A tyrosine at the end of a helix in the transcription antitermination protein NusB offers a binder both a ring to lean against and a backbone to hydrogen-bond with. Here NusB is the target of a 63-residue minibinder. Nothing was measured experimentally: all structures and binding effects are computational predictions.

Target sequence: MKTSPRRRAREFAVQALYQCALNGASAVQVAQNIREASDYPRADGELFTALFFGAHDNGGEYMQRIRPLLDRDEKDINPVERAILLMACHELAAMPETPYPVIINEAIEVTKTYGGTDSHKFVNGILDRLAAELRPDDPKRH

Starting binder: LQEVMKRIFLEFAAENGDVRAQTKVFQILFDVLKELREENGDGVTDELLERKAREAVARFKAQ

Predicted starting complex, target first:
Amino acid sequence: MKTSPRRRAREFAVQALYQCALNGASAVQVAQNIREASDYPRADGELFTALFFGAHDNGGEYMQRIRPLLDRDEKDINPVERAILLMACHELAAMPETPYPVIINEAIEVTKTYGGTDSHKFVNGILDRLAAELRPDDPKRH
Amino acid sequence: LQEVMKRIFLEFAAENGDVRAQTKVFQILFDVLKELREENGDGVTDELLERKAREAVARFKAQ
């Protein structure tokens, strides 16, 4: 039942990315406000900072990588799915210390918590293909 | 579920331009959804989410 510090960091990153996408809020201000949450100390703050700002600041580049893999128009991706894809894409691209099966599993679990009924299937399909592109030298998990 | 979350948030943001308050409402909405998902799994409906989320936001606004 307890959420790990690293899972909490991913949850906070998704919340932050969602808010920025929805109303254009300043990333620095959103991060400051999230860090004031009473349960923030339970999260891995370094991981949160890396994931949120990495995904936010490089979002255009990451969407260019994601777009060819989509089975729908980019505008039809809901904001939670988009936030999870950007976060996971950043972790795959820039954080080789986390094995890609862990990255995908974490993203799927966050999707099950916050996404729609079938969102995790959509996210999993995209991330499998992203991992093949971004981690070509890693063993395949199929 | 996400359309409910988006609608409630945007209604609050239209009433209150304070980014700090808006971030708190986002956290409330995500916490409500997480709690409901833990209790009900895939059984969380838009109606249940809307009711619980609006109750939580109303309590926040009453402070």

That tyrosine is Y114. The binder's second helix runs past target N33, Q19 and Q15 toward it, while the first helix meets target Y18 and L22. Each trial mutates the incumbent, the best binder so far.

## Trial 1: position 27

Suppose someone swaps Q to L at position 27. Would that be an upgrade for binding?

Yes, a predicted upgrade, and the mutation is kept. From the second helix, glutamine only grazes target F12, Q15, I34 and A37, whereas leucine settles against F12, Q15 and I34. This largely nonpolar patch probably rewards the closer fit, even though binder Q2 loses its hydrogen bond to target Y18.

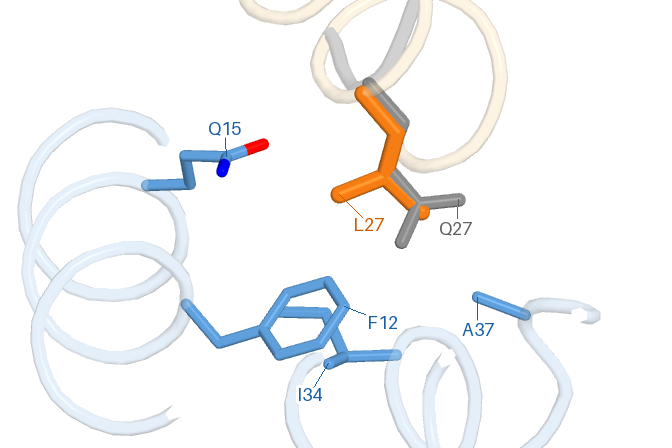
Q to L at position 27, with the old side chain gray, the new one orange, and target F12, Q15, I34 and A37 blue. In every panel, a dashed line is a polar contact in that particular model; the text goes by what most predictions agree on, which may be fewer bonds.

## Trial 2: positions 10 and 26

True or false: L to F at position 10 with F to A at position 26 strengthens binding?

True, predicted binding improves, and both mutations carry forward. Binder position 10 touches target L22 before and after. Alanine at 26 gives up target Y18 and L22 but keeps Q19, and binder K6 shifts from target L22 to P79. Relocating a bulky ring may ease crowding around L22, but neither mutation can take the credit alone.

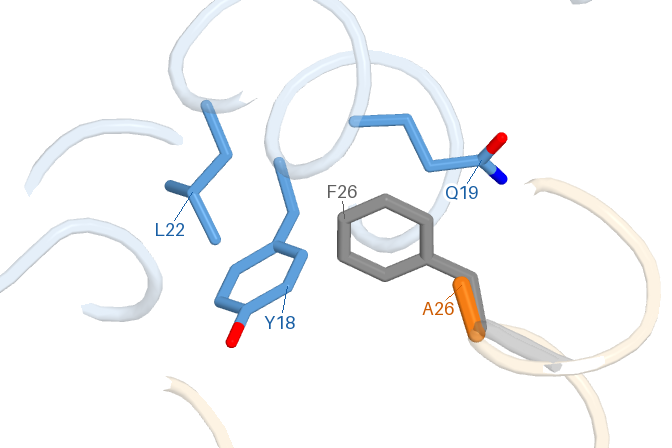
F to A at position 26, beside target Y18, Q19 and L22.

## Trial 3: positions 9 and 19

Would ordering F to V at position 9 with V to S at position 19 give me a better binder?

No, a roughly equivalent one is predicted, so the incumbent stays. Valine at 9 keeps target L22 but loses N23. Serine at 19 trades packing against target A25 and Q29 for hydrogen bonding to N33. The gains and losses may cancel.

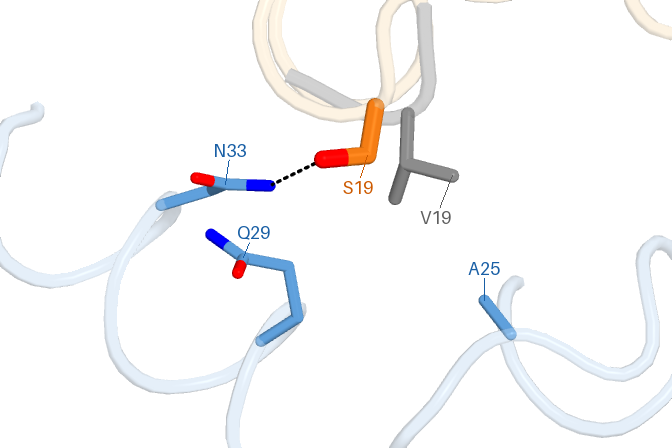
V to S at position 19, with target A25, Q29 and N33.

## Trial 4: positions 2 and 23

Which way does affinity shift with Q to F at position 2 and T to M at position 23?

Downward; predicted affinity drops. Binder Q2 hydrogen-bonds to the backbone of target Y114, and binder T23 to target Q19 and N33. Their replacements offer only packing, phenylalanine against target Y18 and P79, methionine against Q29, V30 and N33. Losing polar partners at either position could explain the drop.

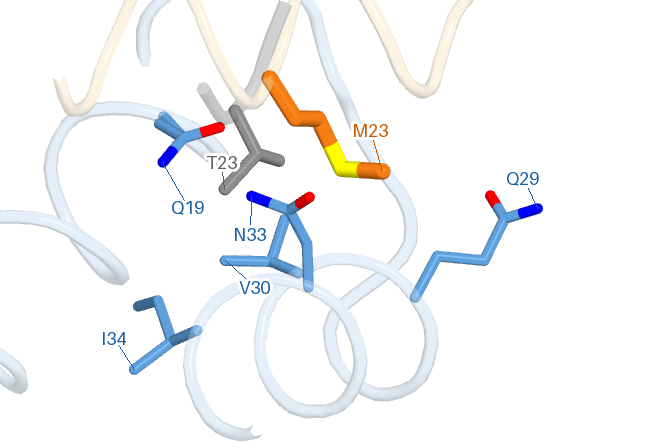
T to M at position 23, among target Q19, Q29, V30 and N33.

## Trial 5: position 23

True or false: relative to the incumbent, T to Y at position 23 would favor binding?

False; it is predicted to disfavor binding. Tyrosine spreads across target A25, Q29, V30 and N33 but lacks threonine's hydrogen bonds to Q19 and N33. This lone mutation suggests that a small polar side chain suits those amides better than a broad ring does.

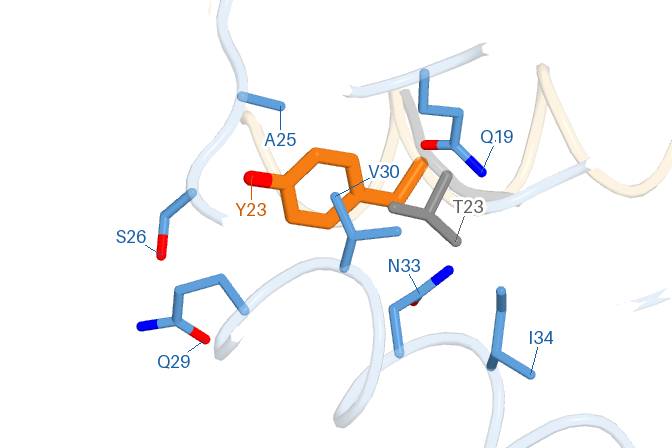
T to Y at position 23, near target Q19, A25, Q29, V30 and N33.

## Trial 6: positions 20 and 22

Suppose someone introduces R to F at position 20 and Q to L at position 22. Is that an upgrade?

No, a large predicted downgrade. Phenylalanine stays against target N33 but cannot form arginine's salt bridge with E36. Leucine merely brushes target N23, which glutamine hydrogen-bonds to. Each mutation removes a polar interaction, and either could be costly.

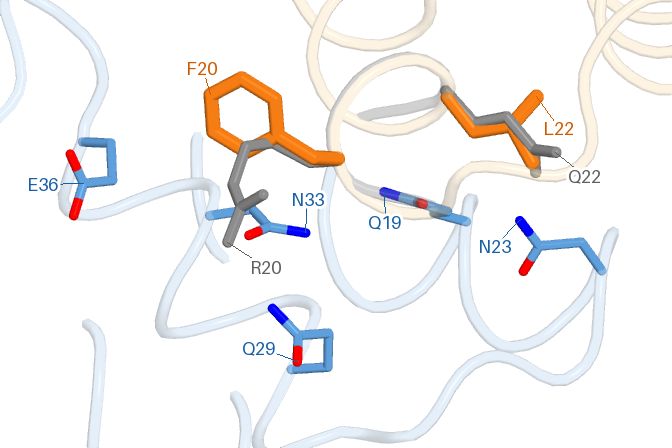
R to F at position 20 and Q to L at position 22, with target N23, N33 and E36.

## Trial 7: positions 19 and 30

True or false: V to H at position 19 with F to L at position 30 strengthens binding?

False; predicted binding gets much weaker. In the incumbent, V19 rests against target A25 and Q29, and F30 nestles among target Q15, Y18, V80 and Y114. The variant cannot be placed reliably on NusB, so its contacts are unknown. Removing a ring from beside the tyrosines is one possible cause.

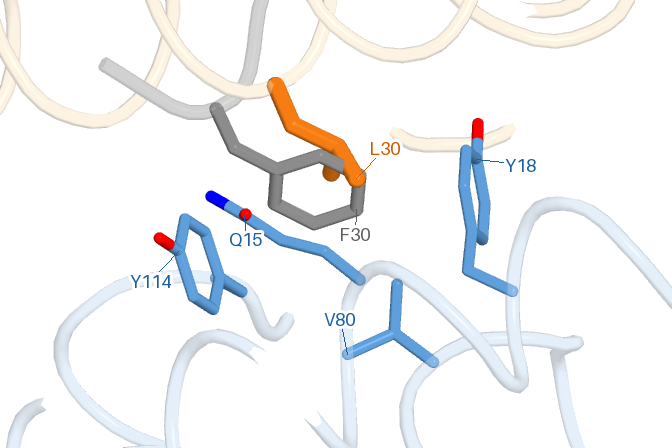
F to L at position 30, with target Q15, Y18, V80 and Y114.

## Trial 8: positions 9 and 37

Would ordering F to Y at position 9 with R to K at position 37 get me a better binder?

No, a far worse one by prediction. Tyrosine keeps target L22 and replaces packing against N23 with a hydrogen bond. Arginine bonds to the target backbone at K112, T113 and G115, while lysine misses T113. These modest changes do not readily explain so large a loss.

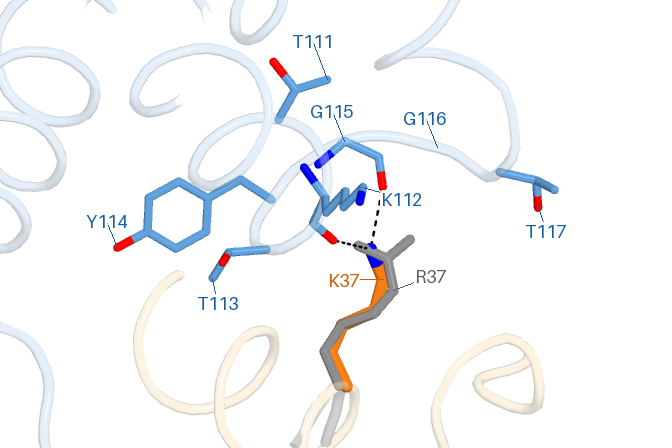
R to K at position 37, beside target K112, T113 and G115.

## Trial 9: positions 22 and 34

In which direction do Q to M at position 22 and K to Q at position 34 move affinity?

Downward, with a steep predicted fall. Methionine leans on target Q15 in place of the hydrogen bond to N23. Binder K34 has a salt bridge with target E11, a hydrogen bond to T3 and contact with T113, whereas glutamine only skims target D76. The lost charge pairing plausibly contributes.

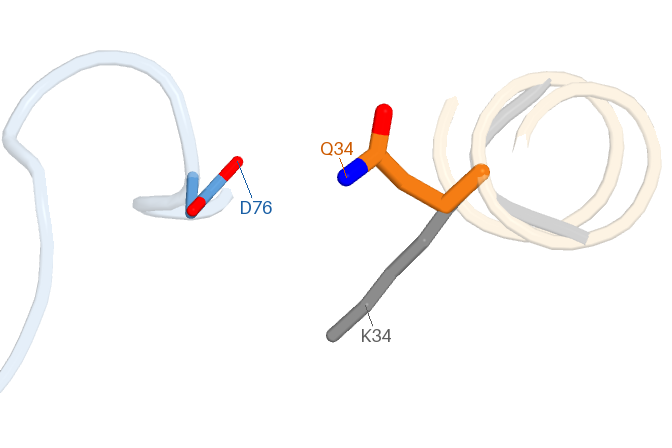
K to Q at position 34 near target D76, with the old binder laid onto the new pose.

## Trial 10: positions 9 and 34

True or false: compared with the incumbent, F to Y at position 9 plus K to R at position 34 would favor binding?

False; the pair is computed to disfavor binding strongly. Arginine preserves the links to target T3 and E11, but its positive charge lies near target R42 as well as R8. Tyrosine again hydrogen-bonds to target N23. Repulsion may matter, though the tyrosine, shared with trial 8, is also suspect.

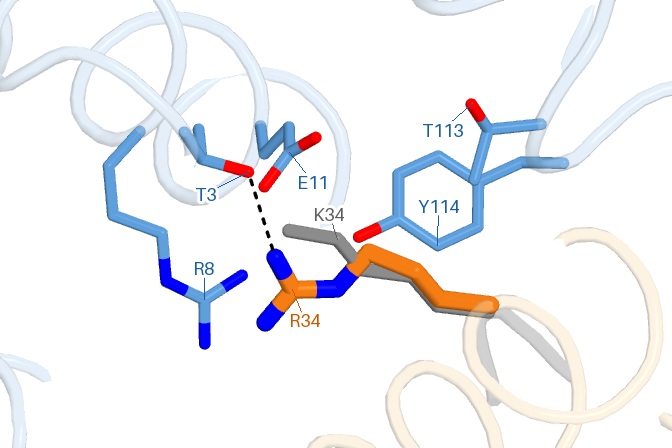
K to R at position 34, among target T3, R8, E11, T113 and Y114.

## Trial 11: positions 19 and 34

Suppose we swap V to H at position 19 and K to L at position 34. Would binding get an upgrade?

No, the prediction is a severe downgrade. Histidine keeps target A25 but loses Q29. Leucine retains target T113 while giving up the E11 salt bridge and T3 hydrogen bond. As in trial 9, this hints that charge matters at 34, without isolating it.

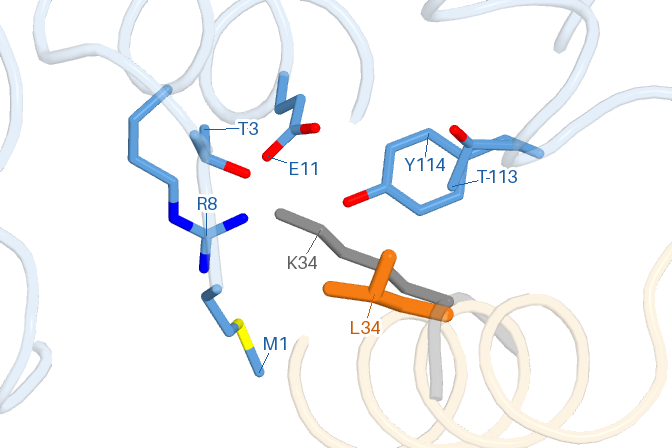
K to L at position 34, with target T3, R8, E11 and T113.

## Trial 12: position 37

True or false: R to K at position 37, on its own, strengthens binding?

False; predicted binding is essentially unchanged, and arginine stays. Lysine still reaches the backbone of target K112 and G115, so the bond to T113 appears dispensable. The loss in trial 8 therefore points to tyrosine at 9, alone or in combination with this lysine.

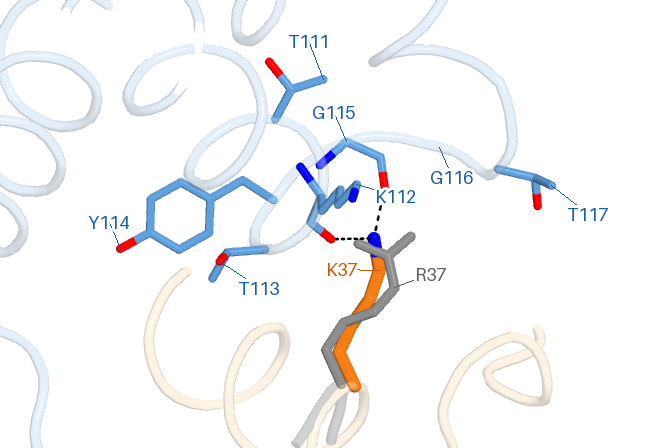
R to K at position 37, along the target stretch from T111 to T117.

## Trial 13: positions 19 and 30

Would I get a better binder by ordering V to Y at position 19 with F to V at position 30?

No, a much worse one is predicted. No trustworthy arrangement of the complex emerges, so new contacts cannot be read. Valine may be too small to replace phenylalanine against target Y18 and Y114. As in trial 7, however, a ring also arrives at 19, leaving the cause unresolved.

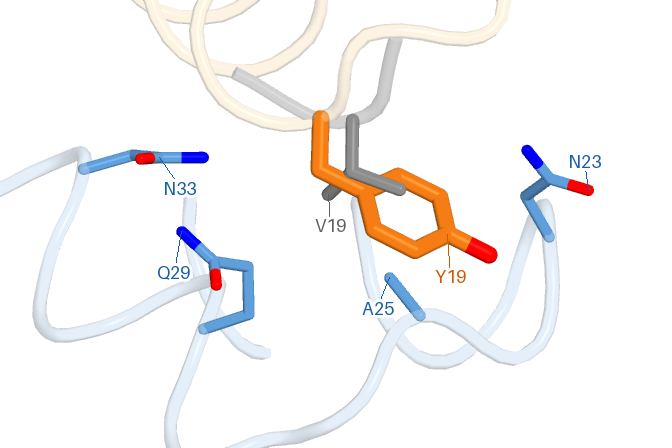
V to Y at position 19, near target N23, A25, Q29 and N33.

## Trial 14: positions 19 and 31

Which way does affinity go with V to L at position 19 and D to W at position 31?

Neither way; computed affinity is about the same, and the incumbent stands. Leucine keeps target A25 and Q29 and adds a backbone hydrogen bond with N33. Tryptophan forfeits aspartate's salt bridge to target R8 and finds no lasting partner. Both changes may be tolerated, or they may offset each other.

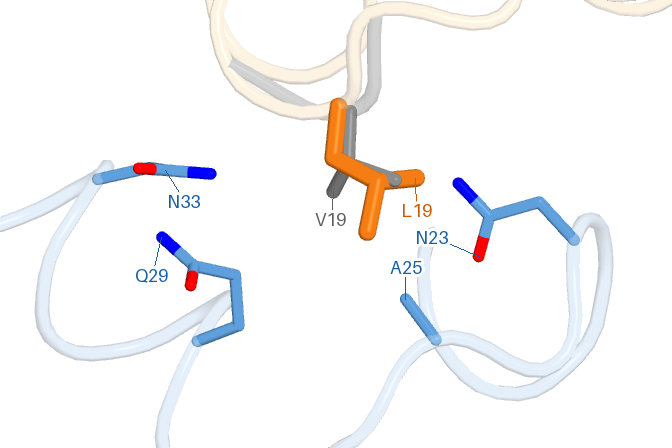
V to L at position 19, beside target A25, Q29 and N33.

## Trial 15: positions 13 and 27

True or false: against the incumbent, A to M at position 13 with L to K at position 27 would favor binding?

True by prediction, and this design becomes the incumbent. Methionine reaches target L22 and N23, where alanine makes no stable contact. Leucine at 27 by now rests only against target F12; lysine lies along F12, Q15 and A37 and forms a salt bridge with D39.

Lysine's hydrocarbon stem seems to suit the nonpolar patch while its charged tip meets the acid. Either mutation could supply the gain, which comes despite binder D31 losing its bridge to target R8.

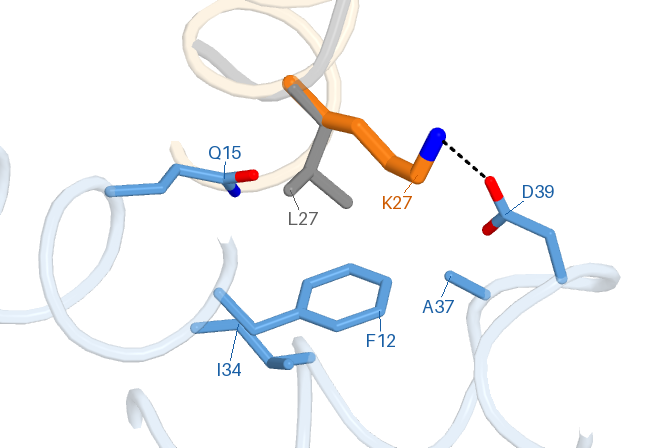
L to K at position 27, with target F12, Q15, A37 and D39.

## Trial 16: position 30

Suppose someone changes F to H at position 30. Is that an upgrade for binding?

No, a modelled downgrade. Histidine keeps target Q15, Y18 and Y114 but loses V14, and binder F10 slips off target L22. A smaller, more polar ring probably fills this pocket less well.

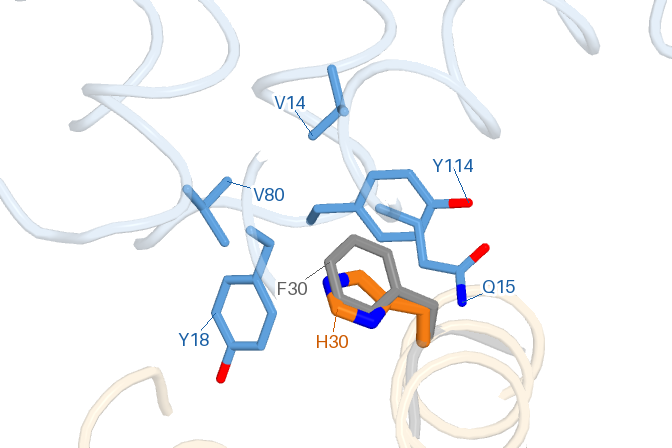
F to H at position 30, among target V14, Q15, Y18 and Y114.

## Trial 17: position 27

True or false: K to P at position 27 strengthens binding?

False; computed binding weakens sharply. Lysine's packing against target F12 and A37 and its salt bridge to D39 vanish, leaving only glancing contact with Q15, Q19 and N33. Proline lacks a backbone amide hydrogen and may also distort the helix, consistent with binder V19 losing target A25 and Q29.

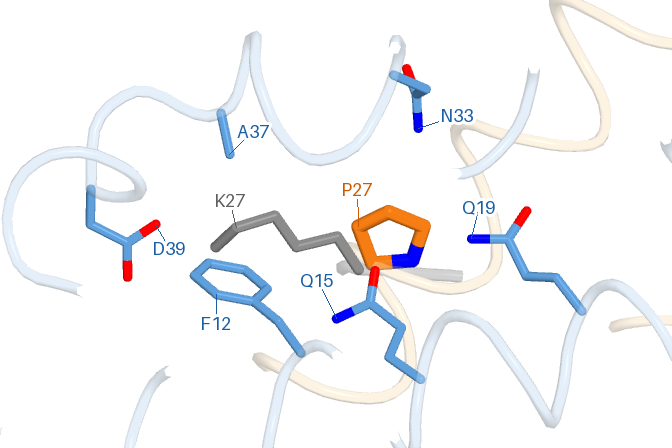
K to P at position 27, near target F12, Q15, A37 and D39.

## Trial 18: positions 6 and 30

Would ordering K to R at position 6 with F to W at position 30 give me a better binder?

No, a worse one is expected. Binder position 6 touches target P79 either way. Tryptophan keeps all of phenylalanine's partners and adds target V80, so the contacts do not explain the decline. The larger ring may fit awkwardly, but arginine could also be responsible.

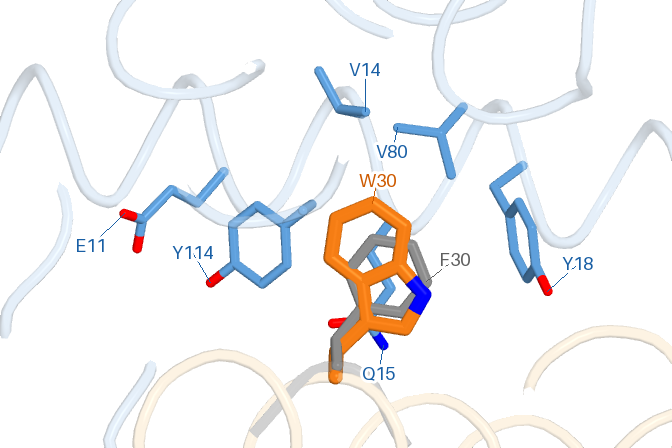
F to W at position 30, with target V14, Q15, Y18, V80 and Y114.

## What NusB wants from a binder

The overall best design comes from trial 15 and is predicted to bind far better than the start, with a confidently modelled interface. Its net mutations are L to F at position 10, A to M at position 13, F to A at position 26 and Q to K at position 27.

Final binder: LQEVMKRIFFEFMAENGDVRAQTKVAKILFDVLKELREENGDGVTDELLERKAREAVARFKAQ

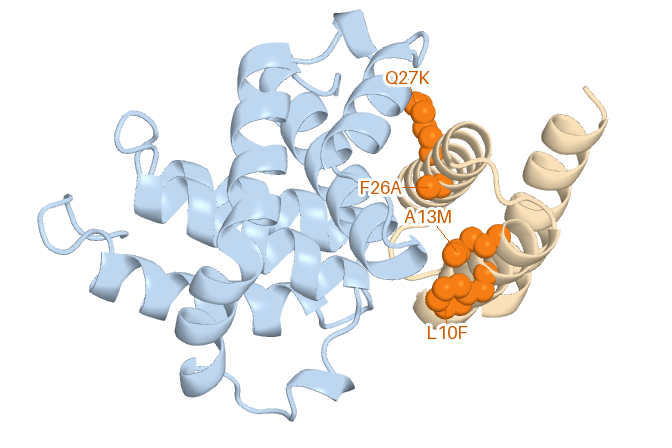
The final complex, with NusB pale blue, the binder pale orange, and side chains that differ from the start as orange spheres.

The predictions favor a second helix that combines close packing with polar anchors. Phenylalanine suits binder position 30, against target V14, Y18 and Y114, and threonine suits 23, between target Q19 and N33. Position 27 does well with a side chain that lies along target F12, with lysine also reaching D39.

Paired mutations give less direct support for keeping binder R20, Q22 and K34 opposite target E36, N23 and E11, respectively. The same caution applies to the nonpolar group of binder F9, F10 and M13 around target L22, accompanied by a small alanine at 26. At 37, either arginine or lysine can engage the target backbone.

The predictions argue against proline at 27, tyrosine at 23 and histidine at 30. More tentatively, they discourage other replacements at 30, tyrosine at 9, and trading the polar anchors for hydrophobic side chains.